Side-chain changes in a nanobody modelled against a bacterial carrier domain

A serine within an Asp-Ser-Leu motif, where carrier domains typically bear their phosphopantetheine arm, was the most distinctive residue of the site studied here. The target was a bacterial carrier domain-containing protein, and the binder a nanobody (VHH) of 120 residues. No binder was made or assayed, and all structures and effects on binding are computed predictions.

Target sequence: MSIRSTILTQVEQVANEQNRKLATLTDDVVLMDTGLDSLCFAILVARLEDALGFDPFSSADDTNYPVTMGDFIKFYEDAAQ

Starting nanobody: QVQLQESGGGLVQPGGSLRLSCAASGSFKRIFAAGWYRQAPGKQREQVATIYLFGGTEYADSVKGRFTISRDNAKNTVYLQMNSLKPEDTAVYYCNALVMLPSREVEESWGQGTQVTVSS

Here is the predicted structure of the unmutated complex.
Amino acid sequence: MSIRSTILTQVEQVANEQNRKLATLTDDVVLMDTGLDSLCFAILVARLEDALGFDPFSSADDTNYPVTMGDFIKFYEDAAQ
Amino acid sequence: QVQLQESGGGLVQPGGSLRLSCAASGSFKRIFAAGWYRQAPGKQREQVATIYLFGGTEYADSVKGRFTISRDNAKNTVYLQMNSLKPEDTAVYYCNALVMLPSREVEESWGQGTQVTVSS
């Protein structure tokens, strides 16, 4: 399963479990507008670390944090290299 | 456990400025949200400002344009720059954070509070 597919699957699972209604998850949707709140993002990042085996945010500085869904996916894809 | 330590409170004149700091220490993986609440005498605790891991900020209407929240992830510290202070900003200011522990459990943590007094 690709990193993109893994991320999108986990986003849908977390939203469903937390009773959140998701926006359409295009690459240009702003993360804060997806329907996920900060608890959802915390759960999501924890599950992605379990699924993918790495945490790309441990070395990132404040100016490089993703803003959109596409940025978020790319952040993981770039760290996997 | 996570500990939050506030600093920067004090007495200031109306129209003045203060910068609050909240330093997180202890055993944790990541802060997903952090912010400031305040409680004035006889009032309920209210949200002042919150900063989220992915760059979003929220402000109470009463402080918009006057207060700015920021963070330094390398120092695990959140700041509240308070400008154009008014007597109604007088309160105890509490730091709050949503933190992932090494166990990957998520915990809400609170500081002890720092007094801000705006008075002539």
């Amino acid at each position: 399963m690709s990193i993109r597919s893994t991320i999108l699957t986990q986003v849908e699972q977390v939203a469903n479990e937390q009773n959140r209604k998701l926006a359409t998850l295009t690459d240009d949707v702003v993360l804060m507008d997806t329907g996920l709140d900060s608890l959802c993002f915390a759960i999501l990042v924890a599950r992605l670390e379990d699924a993918l085996g790495f945490d790309p945010f441990s070395s990132a500085d404040d100016t490089n944090y993703p803003v959109t869904m596409g940025d978020f996916i790319k952040f993981y894809e770039d760290a996997a290299q | 456990q996570v500990q939050l330590q506030e600093s920067g409170g004090g007495l200031v004149q109306p129209g003045g400025s203060l910068r609050l700091s909240c330093a997180a220490s202890g055993s944790f993986k990541r802060i997903f949200a952090a912010g400031w609440y305040r409680q004035a005498p006889g009032k309920q605790r209210e949200q002042v400002a919150t900063i989220y891991l992915f760059g979003g900020t929220e402000y109470a209407d009463s402080v918009k344009g006057r207060f700015t929240i920021s963070r330094d992830n390398a120092k695990n510290t959140v700041y509240l720059q308070m400008n154009s202070l008014k007597p109604e900003d007088t309160a105890v200011y509490y730091c709050n954070a949503l933190v992932m522990l090494p166990s990957r459990e998520v915990e809400e943590s609170w500081g002890q509070g720092t007094q801000v007094t705006v008075s002539s």

Residues were numbered sequentially along each chain, without an antibody numbering scheme. The serine, target S38, lay among helical residues that included the hydrophobic L31, M32, L39, F41, A42, I43, V45, A46, F57 and F72 and the acidic E49 and D50. Target loops contributed D55, Y65 and P66. Every change was made to the binder, and each variant was built on and compared with the best design so far, called the incumbent.

The first variant was A33->Y in CDR1, where the alanine only grazed target S38. Predicted binding went down sharply, and no reliable pose was found. A tyrosine probably needed more room than was available so close to the target helix.

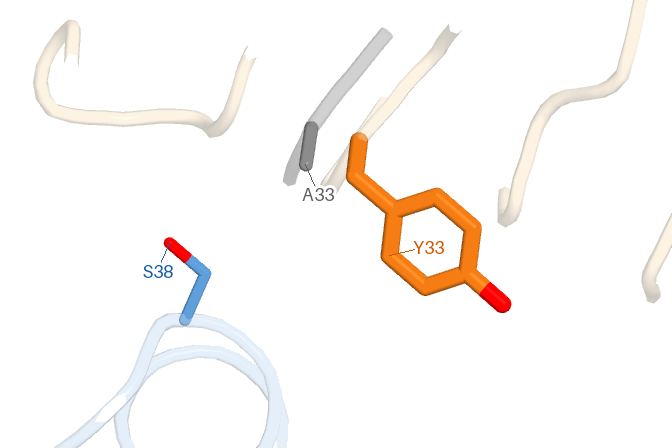
Binder change A33->Y beside target S38, with the old side chain in gray, the new one in orange and target residues in blue. Dashes in these pictures mark polar contacts in a single prediction; the text counts only contacts that most of the models share.

S103->N altered a CDR3 serine that had no lasting contact with the target. This binder was predicted to bind about as strongly as the incumbent. The asparagine made no stable contact either, as might be expected of a polar exchange outside the interface, and the serine was retained.

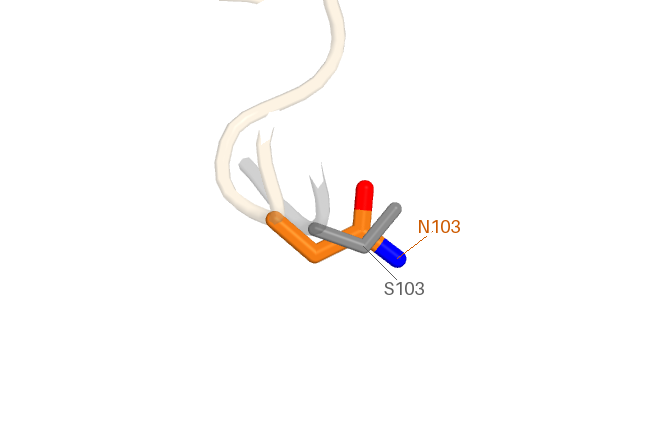
Binder change S103->N, with no target residue near enough to be drawn.

Y52->F removed the hydroxyl from a CDR2 tyrosine that rested against target M32 and S38. The modelled interface became neither appreciably stronger nor weaker. Phenylalanine kept the contact with M32 and lost that with S38, suggesting that the hydroxyl added little. The starting design remained the incumbent.

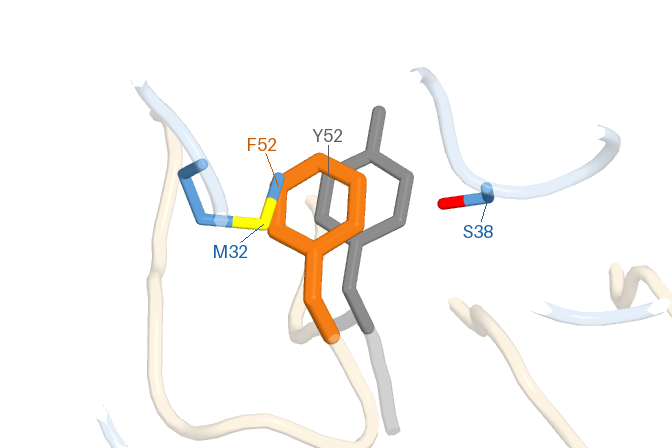
Binder change Y52->F with target M32 and S38.

M100->L/V106->I changed two CDR3 residues, the methionine lying against target A46 and the valine against target L39 and A42. The binder ended up with better predicted binding and became the incumbent. L100 still met A46, while I106 kept the valine's partners and also reached target I43. Elsewhere, binder R30 gained a hydrogen bond to target Y65. The extra carbon of isoleucine plausibly covered more of the hydrophobic helix face, although neither change was evaluated alone.

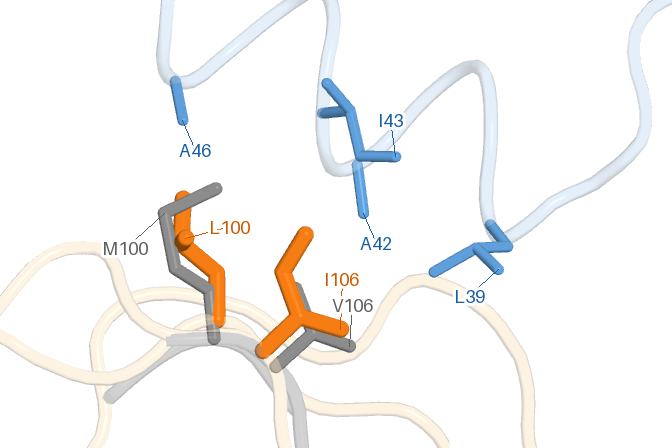
Binder changes M100->L/V106->I with target L39, A42, I43 and A46.

R30->L replaced a CDR1 arginine that lay against target F57 and hydrogen-bonded to its backbone and to target Y65. Predicted binding improved relative to the incumbent, and the leucine was carried forward. L30 kept the contact with F57 without either hydrogen bond. Nonpolar packing therefore seemed to be what this position offered, and the arginine's bonds may not have repaid the cost of partly burying a charged, flexible side chain.

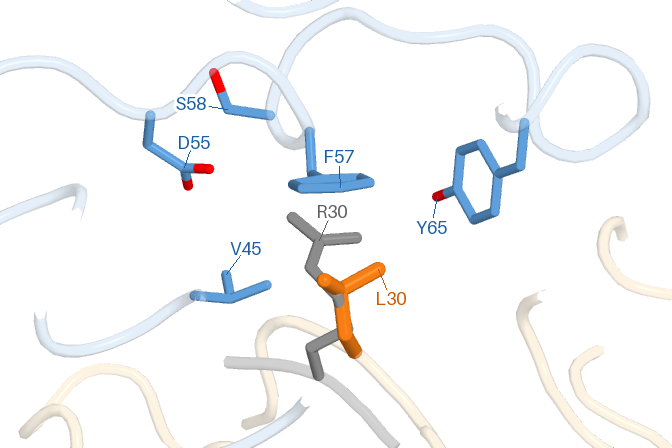
Binder change R30->L with target V45, D55, F57, S58 and Y65.

L30->I/F54->W altered that leucine, still against target F57, together with the CDR2 phenylalanine nestled among target L31, F41, F57, P66 and F72. Versus the incumbent, this variant was predicted to be a much weaker binder. Both new residues kept their predecessors' partners, and binder Y52 and L53 gained contacts with target S38 and F57, respectively, so the contacts did not explain the loss. A strained fit of the larger indole or of the beta-branched isoleucine was possible.

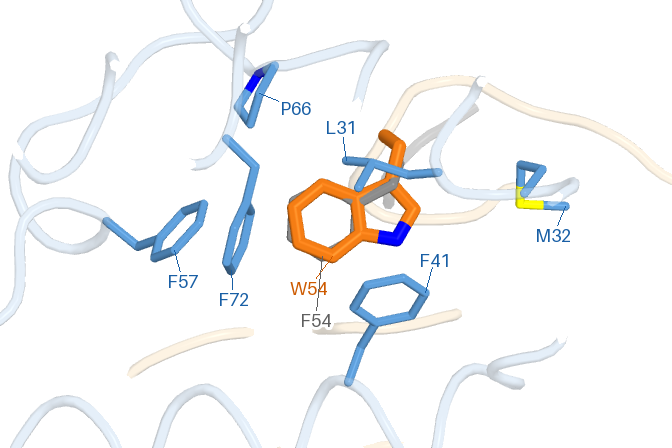
Binder change F54->W, made alongside L30->I, with target L31, M32, F41, F57, P66 and F72.

F54->W/L98->M paired the same substitution in the hydrophobic pocket with a change to the CDR3 leucine that touched target S38 and L39. Computed binding fell steeply. W54 met target L31, M32, F41 and P66 but no longer F57 or F72, and M98 held no consistent contact. Binder F32 also left target F41 and V45 and touched S38. Tryptophan may have sat less deeply in the pocket, but the loss at binder position 98 could also have contributed.

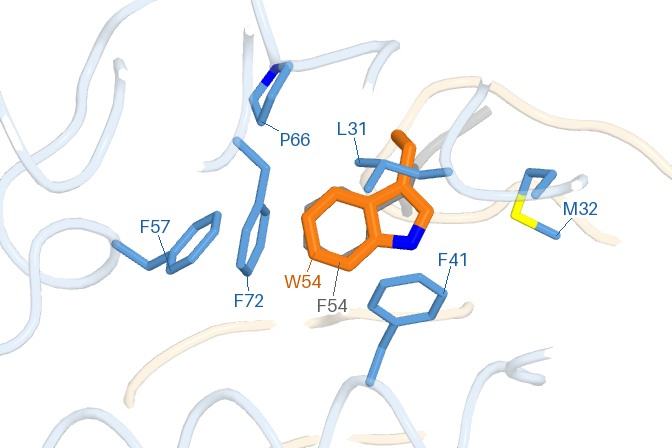
Binder change F54->W, made alongside L98->M, with target L31, M32, F41, F57, P66 and F72.

L30->F placed an aromatic ring where the leucine met target F57. This binder was expected to bind far more weakly than the incumbent. F30 lay against target A42 and V45 instead of F57. Binder F32 lost target F41 and V45, gaining packing and a backbone hydrogen bond at S38, and binder Y52 exchanged target M32 for S38. The ring apparently did not fit the leucine's place and took over surface that F32 had occupied.

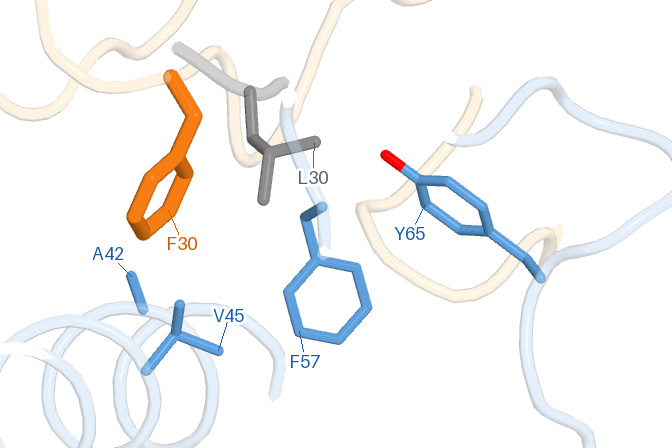
Binder change L30->F with target A42, V45, F57 and Y65.

F32->D/Y52->G replaced the CDR1 phenylalanine covering target F41, A42 and V45 and the CDR2 tyrosine touching target M32. The predicted interface became much weaker, and the binder could not be placed with confidence. Aspartate would have set a charge against a nonpolar patch on an acidic target, and glycine would have left M32 uncovered. Either could have been responsible.

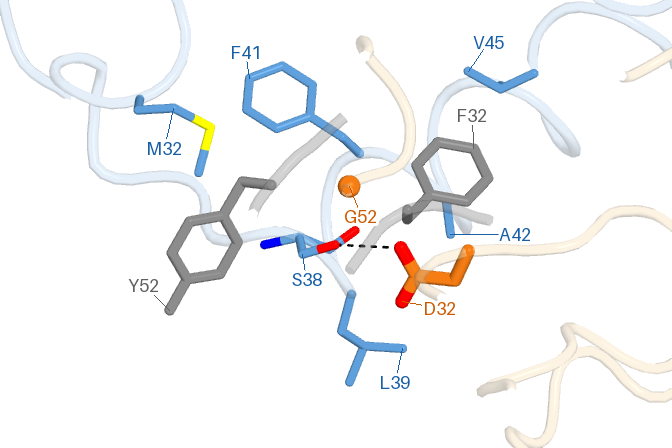
Binder changes F32->D/Y52->G with target M32, S38, L39, F41, A42 and V45.

Y52->I/G55->L changed two CDR2 residues near target M32, which the tyrosine contacted and the glycine only brushed. The binder ended up binding far worse in the prediction. I52 touched target S38 in place of M32, and L55 spread over target M32, D37, S38 and F41. Framework N73 of the binder gained a hydrogen bond to target Y65, but binder L98 lost target S38 and L39. The added bulk may have propped CDR3 away from the helix, or the loop may have needed the flexibility of glycine.

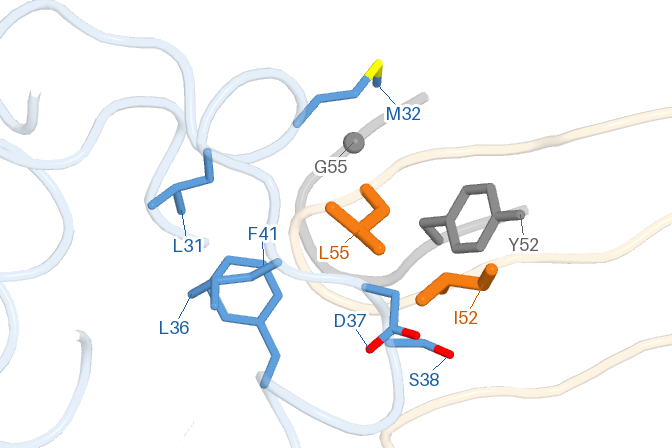
Binder changes Y52->I/G55->L with target L31, M32, L36, D37, S38 and F41.

F32->L/L53->F shrank the side chain on target F41, A42 and V45 and enlarged the CDR2 leucine resting on target Y65. Predicted binding was greatly weakened relative to the incumbent. The pose shifted, with L32 retaining only A42 and F53 contacting target F41, F57 and Y65. Binder F54 lost target F57, P66 and F72 and moved toward M32. The new ring seemed to compete with F54 for the pocket, and fresh contacts from binder N73 to target Y65 and binder R104 to target A46 evidently did not compensate.

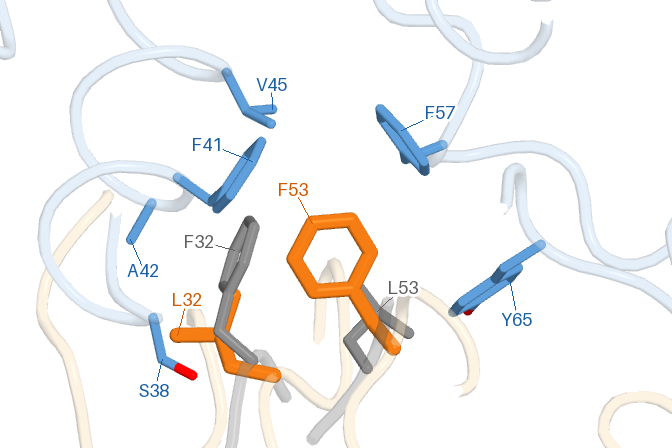
Binder changes F32->L/L53->F with target S38, F41, A42, V45, F57 and Y65.

F54->Y/R104->Y added a hydroxyl to the ring in the hydrophobic pocket and replaced the CDR3 arginine that lay along target E49 and D50, forming a salt bridge with D50. Versus the incumbent, this was probably a far weaker binder, and the model gave no dependable pose. Burial of a polar group and loss of the charge pair were both plausible causes and could not be separated.

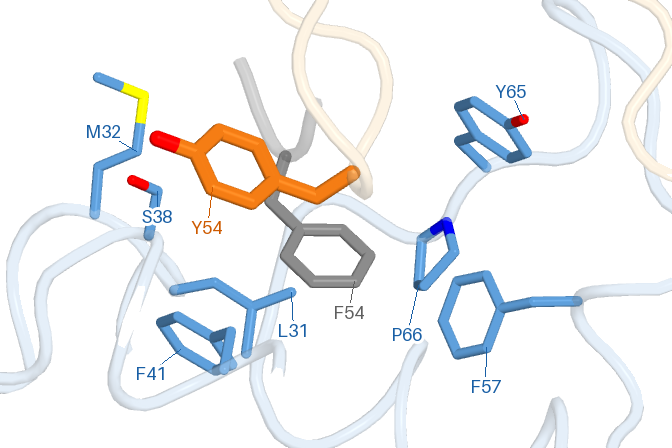
Binder change F54->Y, made alongside R104->Y, with target L31, M32, S38, F41, F57, Y65 and P66.

K29->R/R104->G altered two basic residues, the CDR1 lysine salt-bridged to target E49 and D55 and the CDR3 arginine salt-bridged to target D50. Modelled binding dropped markedly. R29 lay against target A46 without those salt bridges, and G104 had no persistent contact. Binder L30 gained target V45, binder F32 moved from target F41 and V45 to S38, and binder Y52 lost target M32. The charge pairs may thus have helped to keep the hydrophobic contacts in register.

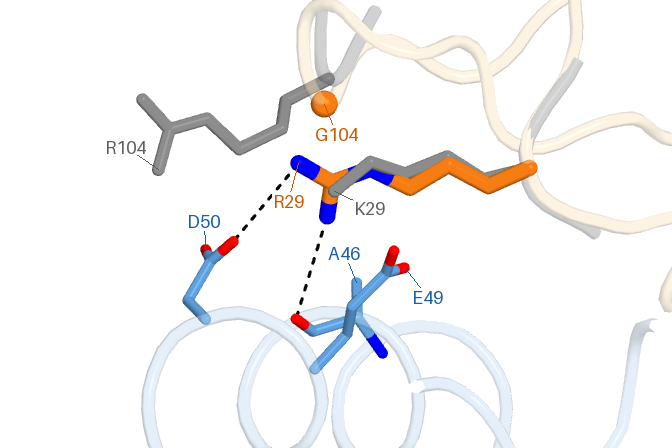
Binder changes K29->R/R104->G with target A46, E49 and D50, the old binder superposed on the new pose.

L98->P/I106->Q changed the CDR3 leucine on target S38 and L39 and the isoleucine on target L39, A42 and I43. This binder was computed to bind much more weakly than the incumbent. P98 made no stable contact, Q106 kept only L39, and the pose shifted. Binder K29 lost its salt bridge to target D55 and touched A46, binder L30 moved from target F57 to A42 and V45, and binder F32 lost target F41. Proline may have distorted the loop, and a polar amide was probably a poor match for the nonpolar helix face.

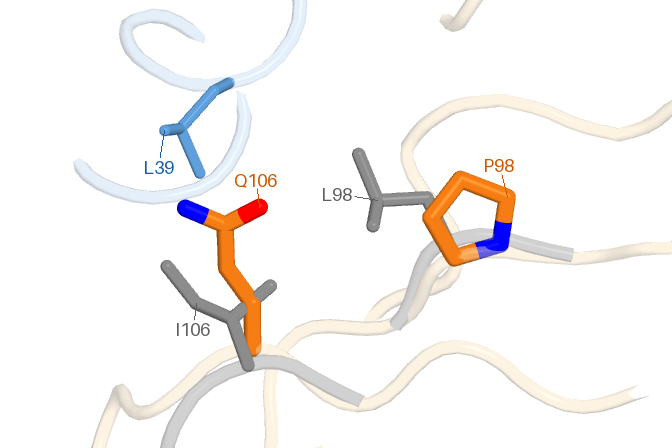
Binder changes L98->P/I106->Q with target L39, the old binder superposed on the new pose.

F54->A removed the ring that contacted target L31, F41, F57, P66 and F72. The interface was predicted to become far weaker, and no credible pose remained. Because this change was made alone, it gave the most direct evidence that the modelled complex depended on filling that pocket, which a methyl group could not do.

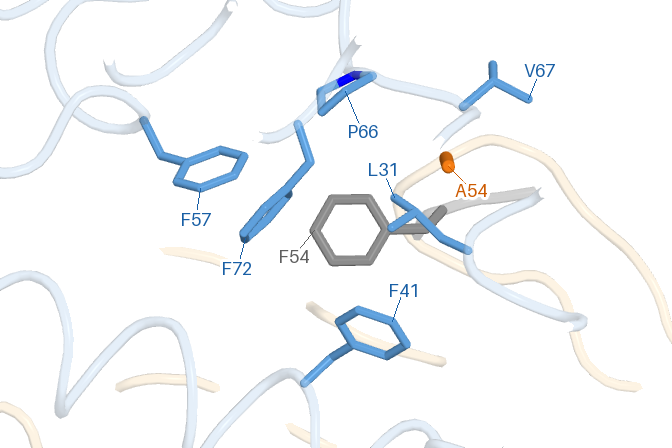
Binder change F54->A with target L31, F41, F57, P66, V67 and F72.

T57->A/R104->K changed a CDR2 threonine with no regular target contact and the arginine that lay along target E49 and D50 and paired with D50. The binder ended up with stronger predicted binding and replaced the incumbent. A57 remained out of contact, and K104 preserved both the packing and the salt bridge. The contacts therefore did not account for the gain, which could not be assigned to either change, but lysine was evidently compatible with this acidic edge.

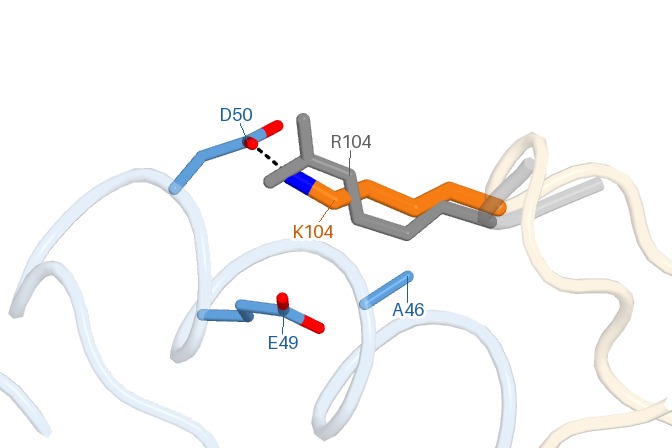
Binder change R104->K, made alongside T57->A, with target A46, E49 and D50.

This last incumbent, carrying R30->L/T57->A/M100->L/R104->K/V106->I, was the best design overall. It was predicted to bind far better than the starting nanobody, and its interface was modelled with confidence.

Final nanobody: QVQLQESGGGLVQPGGSLRLSCAASGSFKLIFAAGWYRQAPGKQREQVATIYLFGGAEYADSVKGRFTISRDNAKNTVYLQMNSLKPEDTAVYYCNALVLLPSKEIEESWGQGTQVTVSS

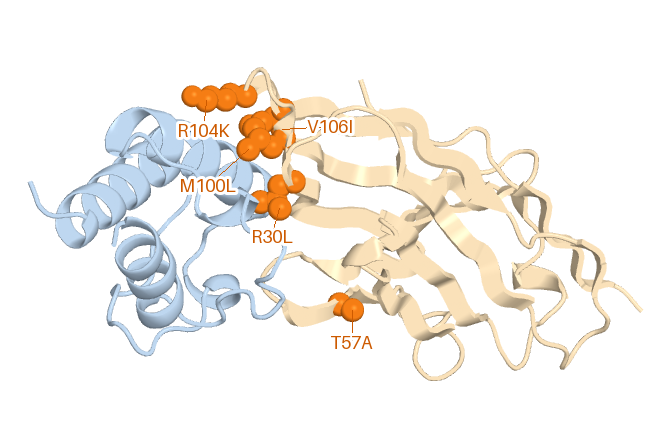
The whole final complex, with the target in pale blue, the binder in pale orange and the side chains that differ from the start as orange spheres.

Taken together, the predictions favored closely fitted hydrophobic side chains bordered by positive charges. At the center were binder F54, in the pocket of target L31, F41, F57, P66 and F72, and binder F32, over target F41, A42 and V45. Around them, the favored design placed leucines at binder positions 30 (on target F57), 53 (on Y65), 98 (on S38 and L39) and 100 (on A46), and isoleucine at 106 (on L39, A42 and I43). Tyrosine and phenylalanine served about equally at binder position 52, against target M32. The acidic edge was matched by binder K29 at target E49 and D55, and by lysine or arginine at binder position 104 beside target D50.

The predictions argued most directly against alanine at binder position 54, phenylalanine at 30 and tyrosine at 33. With less certainty, because the changes came in pairs, they also disfavored tryptophan or tyrosine at binder position 54, extra bulk at 53 or 55, polar groups at 32 or 106, replacement of L98 and loss of the salt bridges. New contacts were generally no benefit when they came at the expense of the existing hydrophobic packing.